Q: What surface does this minibinder cover on its target, an NADPH-dependent FMN reductase-like domain-containing protein from Actinomycetes?

The target sequence is MPPLTIVAISGSLRRTSHNTGLLRALQALTPPGVTLDLYDGLRALPPFDQDHEREHVPAPVADLRRRVRAADGIVIATPEYNSAIPGVLMNALDWLSRPVEDSSLRGRPVAILGASPSQFGTARAQVVLRQVLHRIQAPVVAQPEIMLFRSHERFDSAGTLGHDEVTEGLLRELLAGLTRLIRATPRAAAAAPA

The starting binder is MSKKFREVREEAIKIAKALTEYAKKNGMSPQQGLEWFIEYFGMKMPLKLLTIAVQEYLKAVNQ

Computed backbone of the complex, before any changes:
């Protein structure tokens, strides 16, 4: 089976974020032939500016676009702020979705998940994120819907997910679902990166 | 799968079935049922049971 590269984006800037730790746990569960690359440049992205979507593109934006274009799929772990996704994550999606005729995300499979201390586990933020990705025309893995509520009972102080067979099973299902979606989604020959 | 995990899963399936029926009878969308359930029970259930019950509910209502 051809190797796959997945770019992983945490919507939290904090190093000990449970959402970043969730992506590290997912990375540890990747099967042979699948690479999950954590993107750590979200802080460096300037606010989206349509005047620069085609010309004078900021270097961090060009780097993010390059990584996403080279990836077979994307995974996004989101916290929940104000029942929505964080502004920094929305900003990344703005840059990745523009210009509209040359979107880095259109047609590119995405899996989403999230963790939060509350009982909601990012359930409401994930509704927002699915709607945004739908508008961008990025196909999203439908199940499992992973909402790690009460995350302070699951992660240690370093942001490391404790061993839990239920959660690990869900993470493996999500990876398998993303892999199936990637292989089922025809693209004009996922053009080799330059 | 351990015997304990199977017992928790069996209980979770019963909870999910009851929630699915409740949501349907009350005209709730899948998301409304989920949010109602976790709002009311999210801090009251053992974590493993709640995690599996939510997953079983979502599978049932999104079929």
């Amino acid at each position: 089976m051809p190797p796959l590269t997945i770019v992983a984006i945490s919507g939290s800037l904090r190093r000990t974020s449970h959402n970043t730790g969730l992506l590290r746990a997912l990375q540890a569960l990747t099967p042979p032939g699948v690479t999950l690359d954590l993107y750590d440049g979200l802080r460096a992205l300037p606010p989206f500016d349509q005047d620069h979507e085609r010309e004078h593109v900021p270097a961090p934006v060009a780097d993010l676009r390059r990584r996403v274009r080279a990836a077979d799929g994307i995974v996004i772990a989101t916290p929940e702020y104000n029942s929505a996704i964080p502004g920094v994550l929305m900003n990344a999606l703005d840059w990745l979705s523009r210009p509209v005729e040359d979107s880095s995300l259109r047609g590119r499979p995405v899996a989403i998940l999230g963790a939060s201390p509350s009982q909601f586990g990012t359930a409401r933020a994930q509704v927002v994120l699915r709607q945004v990705l739908h508008r961008i025309q990025a196909p999203v893995v439908a199940q499992p819907e992973i909402m790690l509520f009460r995350s302070h009972e699951r992660f240690d102080s370093a942001g490391t997910l404790g061993h839990d067979e239920v959660t690990e099973g869900l993470l493996r299902e999500l990876l398998a679902g993303l892999t199936r979606l990637i292989r089922a989604t025809p693209r004009a020959a996922a053009a080799a990166p330059a | 799968m351990s015997k304990k995990f199977r017992e928790v899963r069996e209980e979770a399936i019963k909870i999910a079935k009851a929630l699915t029926e409740y949501a349907k009878k009350n005209g709730m969308s899948p998301q409304q049922g989920l949010e109602w359930f976790i709002e009311y029970f999210g801090m009251k259930m053992p974590l493993k049971l709640l995690t599996i019950a939510v997953q079983e509910y979502l599978k049932a209502v999104n079929q």

A: It covers a short strand and the neighbouring loops and helices, where hydrophobic side chains lie among arginines and acidic residues. The binder has 63 residues, so every residue numbered above 100 here belongs to the target. All structures and effects on binding are computed predictions, not measurements. Each trial is compared with the parent, the best design up to that point.

Q: What happens with I38R?

A: I38, in the binder's second helix, rests against target F120. The substitution is predicted to be severely damaging, and the variant has no reliable pose. A long, charged side chain probably suits this aromatic patch poorly.

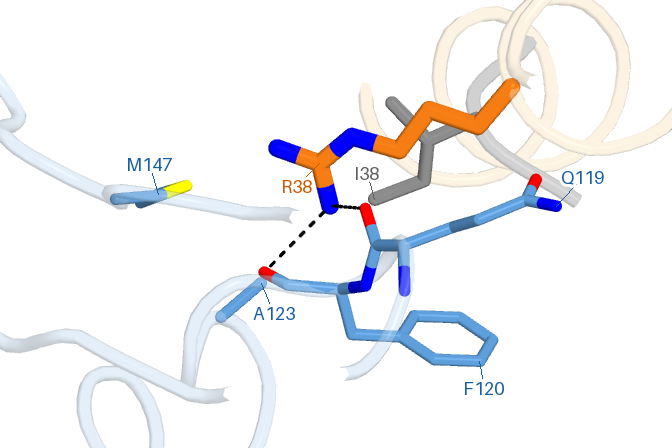
I38R near target Q119, F120, A123 and M147, with the old side chain gray, the new one orange and target residues blue. Only one of the repeated predictions is pictured each time, with dashes for its possible hydrogen bonds; only those that persist from model to model count as bonds in the text.

Q: How about T51I?

A: T51, in the third helix, hydrogen-bonds to target R154 and touches V166. Isoleucine is expected to hurt. The binder's placement becomes uncertain, perhaps because the site needs the hydroxyl or lacks room for a larger side chain.

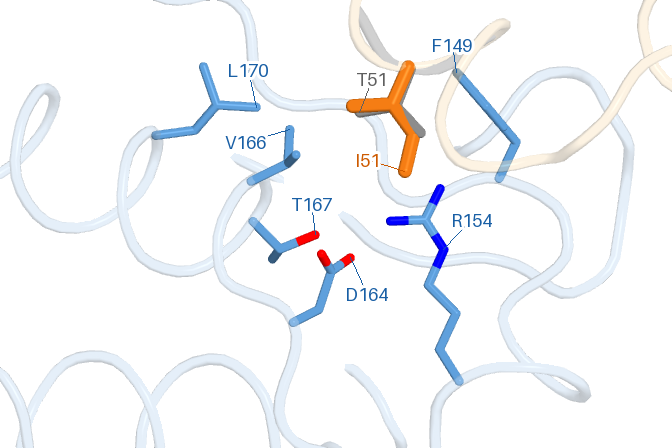
T51I beside target F149, R154, V166 and L170.

Q: And I52F, next door?

A: I52 also lies against target V166. Phenylalanine here is predicted to be damaging. No dependable pose emerges, but a rigid ring may be too bulky to fit against the target helix.

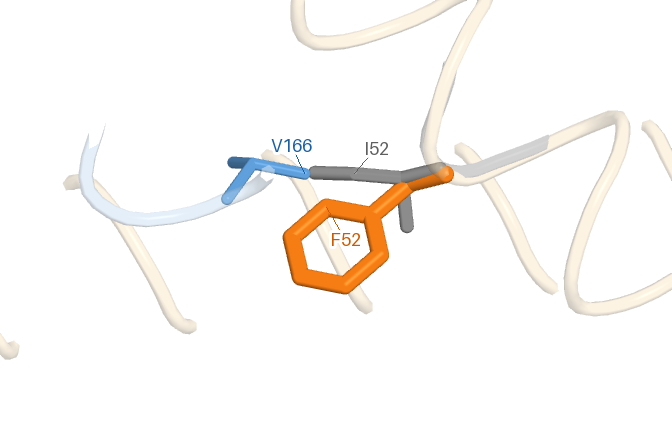
I52F with target V166.

Q: What does Q55L do?

A: Q55, in the third helix, hydrogen-bonds to the backbone of target E145 and contacts L170. This substitution is expected to hurt. Its contacts cannot be read with confidence, though leucine's forked, nonpolar end may fit badly beside the target backbone.

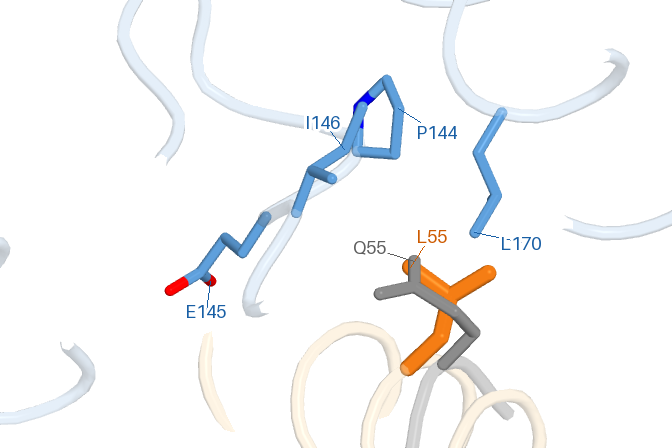
Q55L among target P144, E145, I146 and L170.

Q: What about V54Y?

A: V54, in the same helix, sits against target F149. The predicted effect is damaging, with no clear binding arrangement. Tyrosine plausibly overfills a space suited to a small hydrophobic residue.

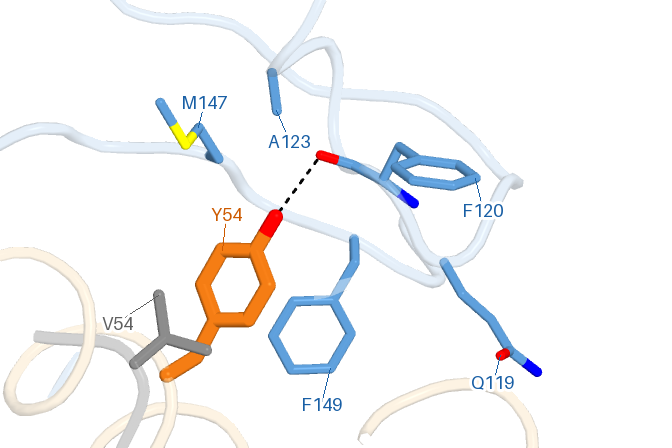
V54Y near target F120, M147 and F149.

Q: How does G42Y fare?

A: G42, at the end of the second helix, hydrogen-bonds through its backbone to target R150. Tyrosine is expected to hurt here. The pose is unreliable, but the ring could crowd the target loop or disturb a backbone turn that favors glycine.

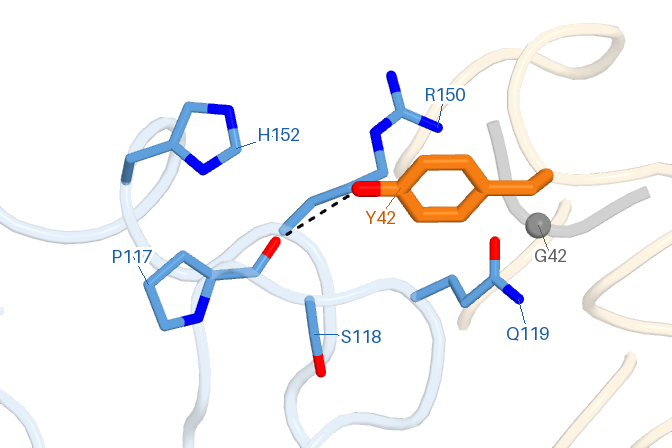
G42Y beside target S118, Q119, R150 and H152.

Q: What comes of K59Q?

A: K59, late in the third helix, only grazes target Q143 and E173. Glutamine is predicted to be damaging, and the binder is not placed convincingly. Losing a positive charge near E173 might matter, although such light contacts leave the cause unclear.

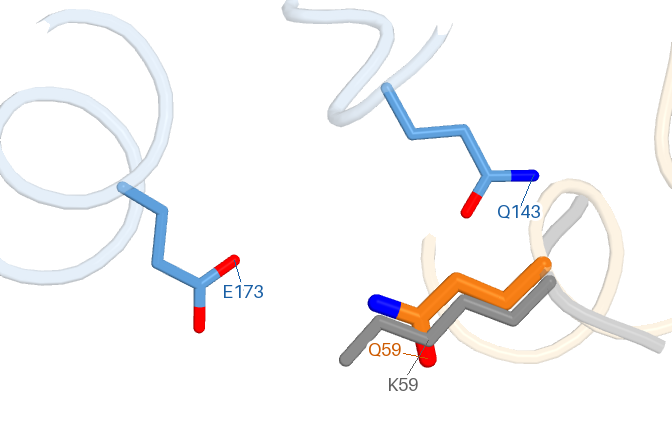
K59Q with target Q143 and E173.

Q: And Q55T?

A: The parent is still the starting design, with Q55 bonded to the target E145 backbone and touching L170. Threonine is predicted to be advantageous, and Q55T is carried forward.

T55 nestles against target P144 and L170 without that hydrogen bond. Elsewhere, binder R9 and E35 gain salt bridges to E173 and R124 respectively, and F5 reaches G169. Binder Q31 loses its contact with V127, and M45 its backbone bond to R150. Since leucine ranks lower and threonine higher, a shorter side chain may be what lets the binder settle differently.

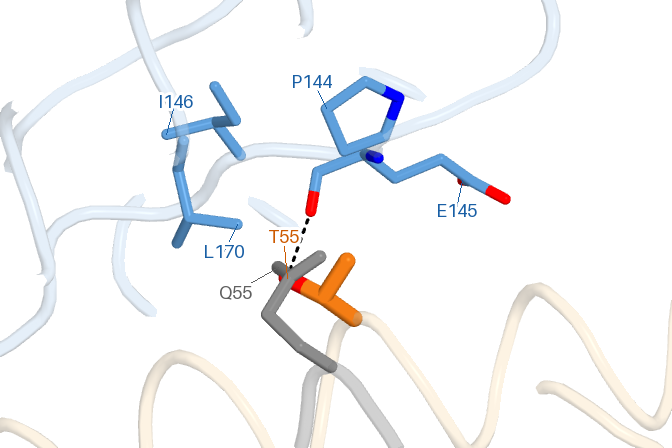
Q55T among target P144, E145, I146 and L170.

Q: What does L47F do on this parent?

A: L47, near the start of the third helix, leans on target R150 and R154. The substitution is expected to hurt. F47 keeps only the R154 contact, suggesting that the ring fits less well between the arginines.

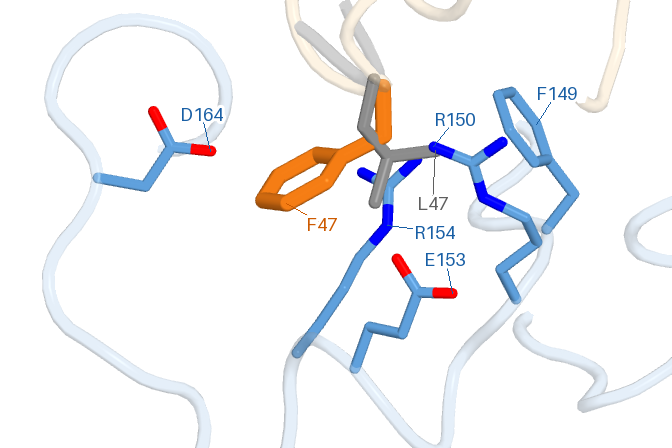
L47F near target F149, R150, E153 and R154.

Q: How about M45Y?

A: M45, in the loop before the third helix, now just brushes target R150. Tyrosine is predicted to be damaging, and it too scarcely reaches R150. The salt bridges from binder R9 and E35 disappear, as does the F5 contact with G169, while T51 gains contact with V166 and K59 pairs with E173. The cost may therefore be indirect, through a loop change that shifts the helices.

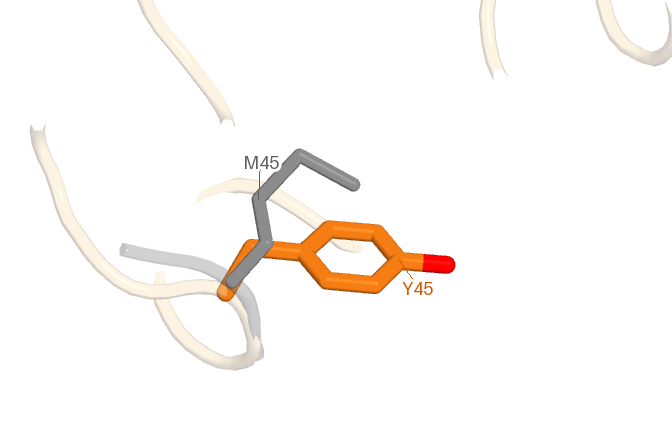
M45Y, with no target residue close enough to be drawn.

Q: What happens with R9N?

A: R9, in the first helix, forms a salt bridge with target E173. Asparagine is expected to hurt badly. N9 makes no lasting target contact. Binder F5 trades G169 for E165, T51 gains contact with V166, and M45 regains its backbone bond to R150. These gains apparently cannot replace arginine's reach and charge.

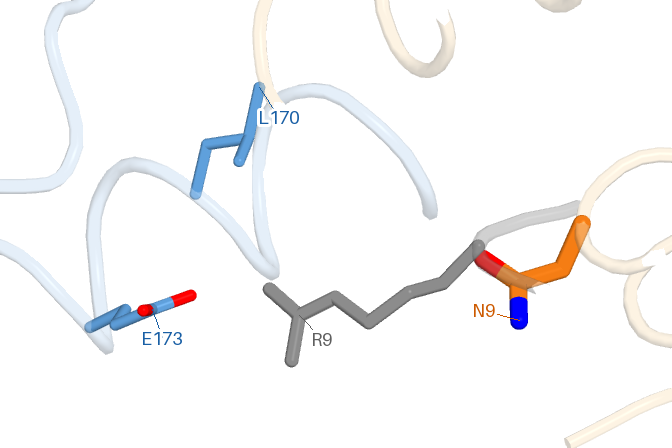
R9N with target L170 and E173.

Q: And I52V?

A: In the parent, I52 presses against target V166 and L170. Valine is predicted to be strongly advantageous, so I52V joins Q55T in the parent. V52 touches the same residues only lightly, and no new contact explains the gain. Taken with I52F, this suggests that less bulk lets the binder sit more comfortably against the target helix.

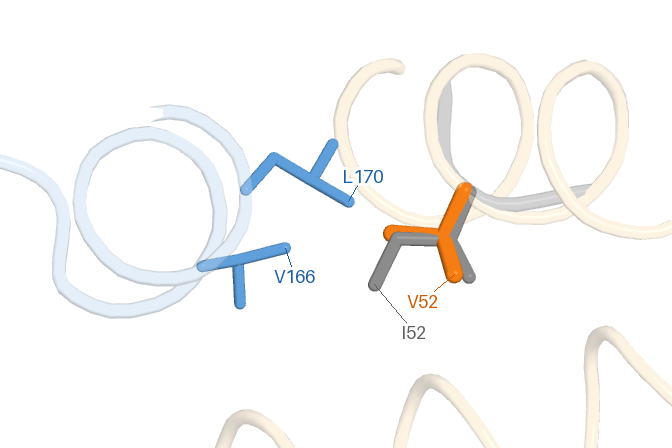
I52V with target V166 and L170.

Q: How does R9H fare?

A: R9 still pairs with target E173. Histidine is predicted to be highly damaging. H9 has no stable target partner, and binder F5 leaves G169, L170 and E173 while gaining E165. Binder K59 picks up a salt bridge to E173, evidently without compensating. Like asparagine, the mostly neutral histidine probably lacks the length and charge to hold the first helix in place.

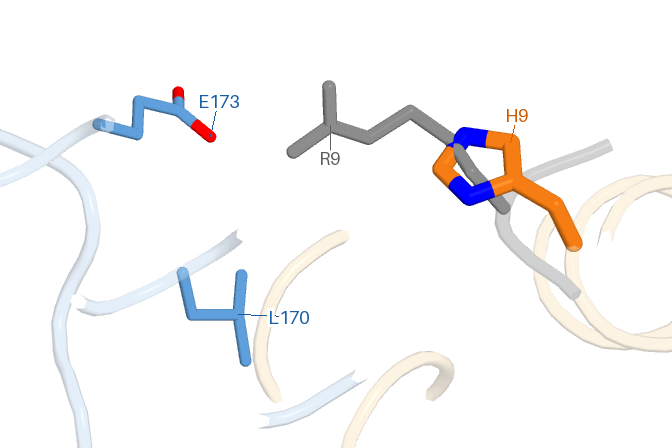
R9H with target L170 and E173.

Q: What about S2L?

A: S2, near the binder's amino terminus, hydrogen-bonds to target E165. Replacing it with leucine is expected to hurt. L2 still touches E165 but loses the bond, and a nonpolar side chain is likely a poorer partner for the carboxylate.

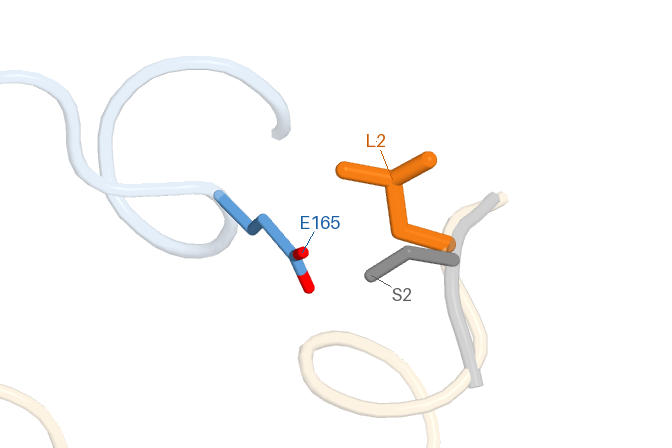
S2L with target E165.

Q: What does L47P do?

A: In this parent, L47 contacts target F149, R150 and R154. Proline is expected to help, and L47P is carried forward.

P47 keeps R150 and R154 but gives up F149. The binder's M45 backbone bonds to R150 again, T51 hydrogen-bonds to the backbone of target M147, and V54 gains contact with M147. Proline often suits the start of a helix, and its compact ring, unlike the bulky phenylalanine, may let this helix approach the target strand.

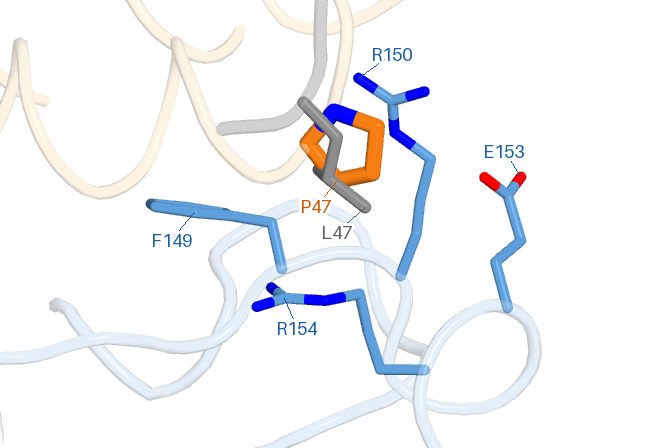
L47P near target F149, R150, E153 and R154.

Q: And E39Q?

A: E39, in the second helix, makes only glancing contact with target Q119. The substitution is predicted to be tolerated, with essentially no change, and the parent stays as it is. Q39 skims the same residue, so the charge seems to matter little.

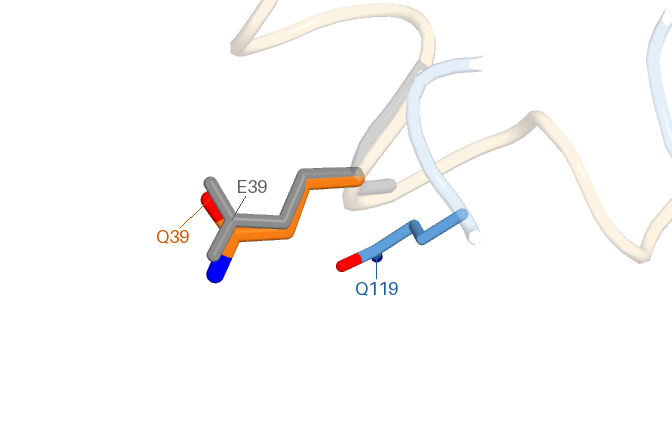
E39Q with target Q119.

Q: What happens with M45E?

A: The parent's M45 bonds through its backbone to target R150. Glutamate is expected to hurt greatly, and no trustworthy pose results. It could in principle make the same backbone bond, so that contact does not explain the outcome. With tyrosine also unfavorable, methionine's flexible, nonpolar side chain may be supporting the loop's shape.

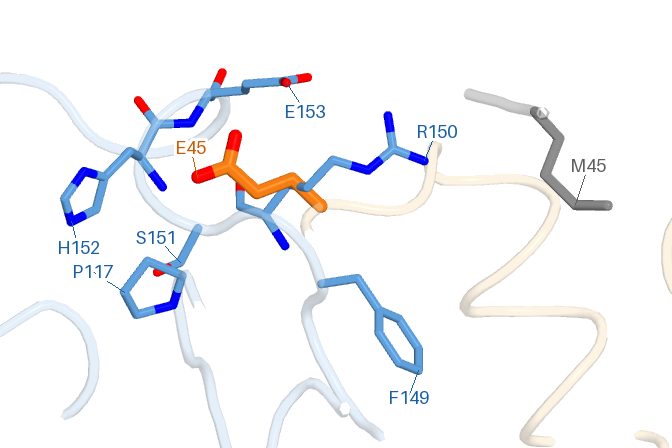
M45E laid onto the parent's pose, near target F149, R150, H152 and E153.

Q: Which design ranks highest overall?

A: The one combining L47P, I52V and Q55T. Its predicted binding is far better than that of the starting design, and its interface is modelled with confidence.

Its sequence is MSKKFREVREEAIKIAKALTEYAKKNGMSPQQGLEWFIEYFGMKMPPKLLTVAVTEYLKAVNQ

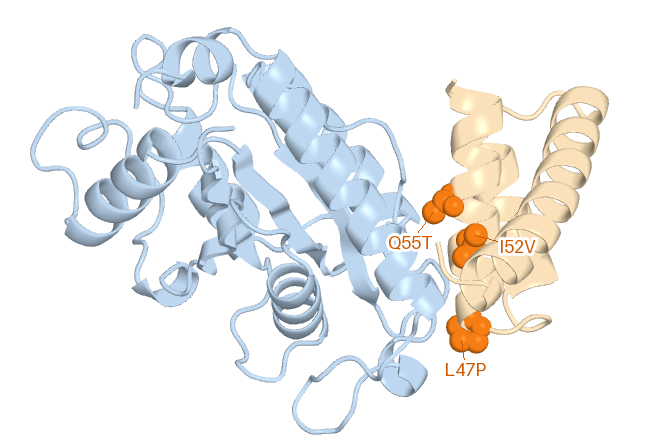
The whole final complex, with the target pale blue, the binder pale orange and side chains that differ from the start as orange spheres.

Q: What does this target want from a binder?

A: The predictions favor a hydrophobic centre of modestly sized side chains, with binder I38, L50 and V54 covering the patch formed by target F120, M147 and F149. Along the third helix they favor compact residues: proline at 47, valine at 52 and threonine at 51 and 55.

Around that centre they favor matched polar partners, especially R9 for target E173, along with S2 for E165. Glycine at 42 and methionine at 45, whose backbones engage R150, are best kept, as is lysine at 59. Binder E35 and N62 also pair with R124 and E145 respectively, though no trial tests them, and position 39 accepts glutamate or glutamine.

The predictions disfavor aromatic residues at 42, 45, 47, 52 and 54, and the nonpolar replacements tried at 2, 51 and 55. The largest expected losses come from putting arginine at 38, putting glutamate at 45, or replacing the arginine at 9.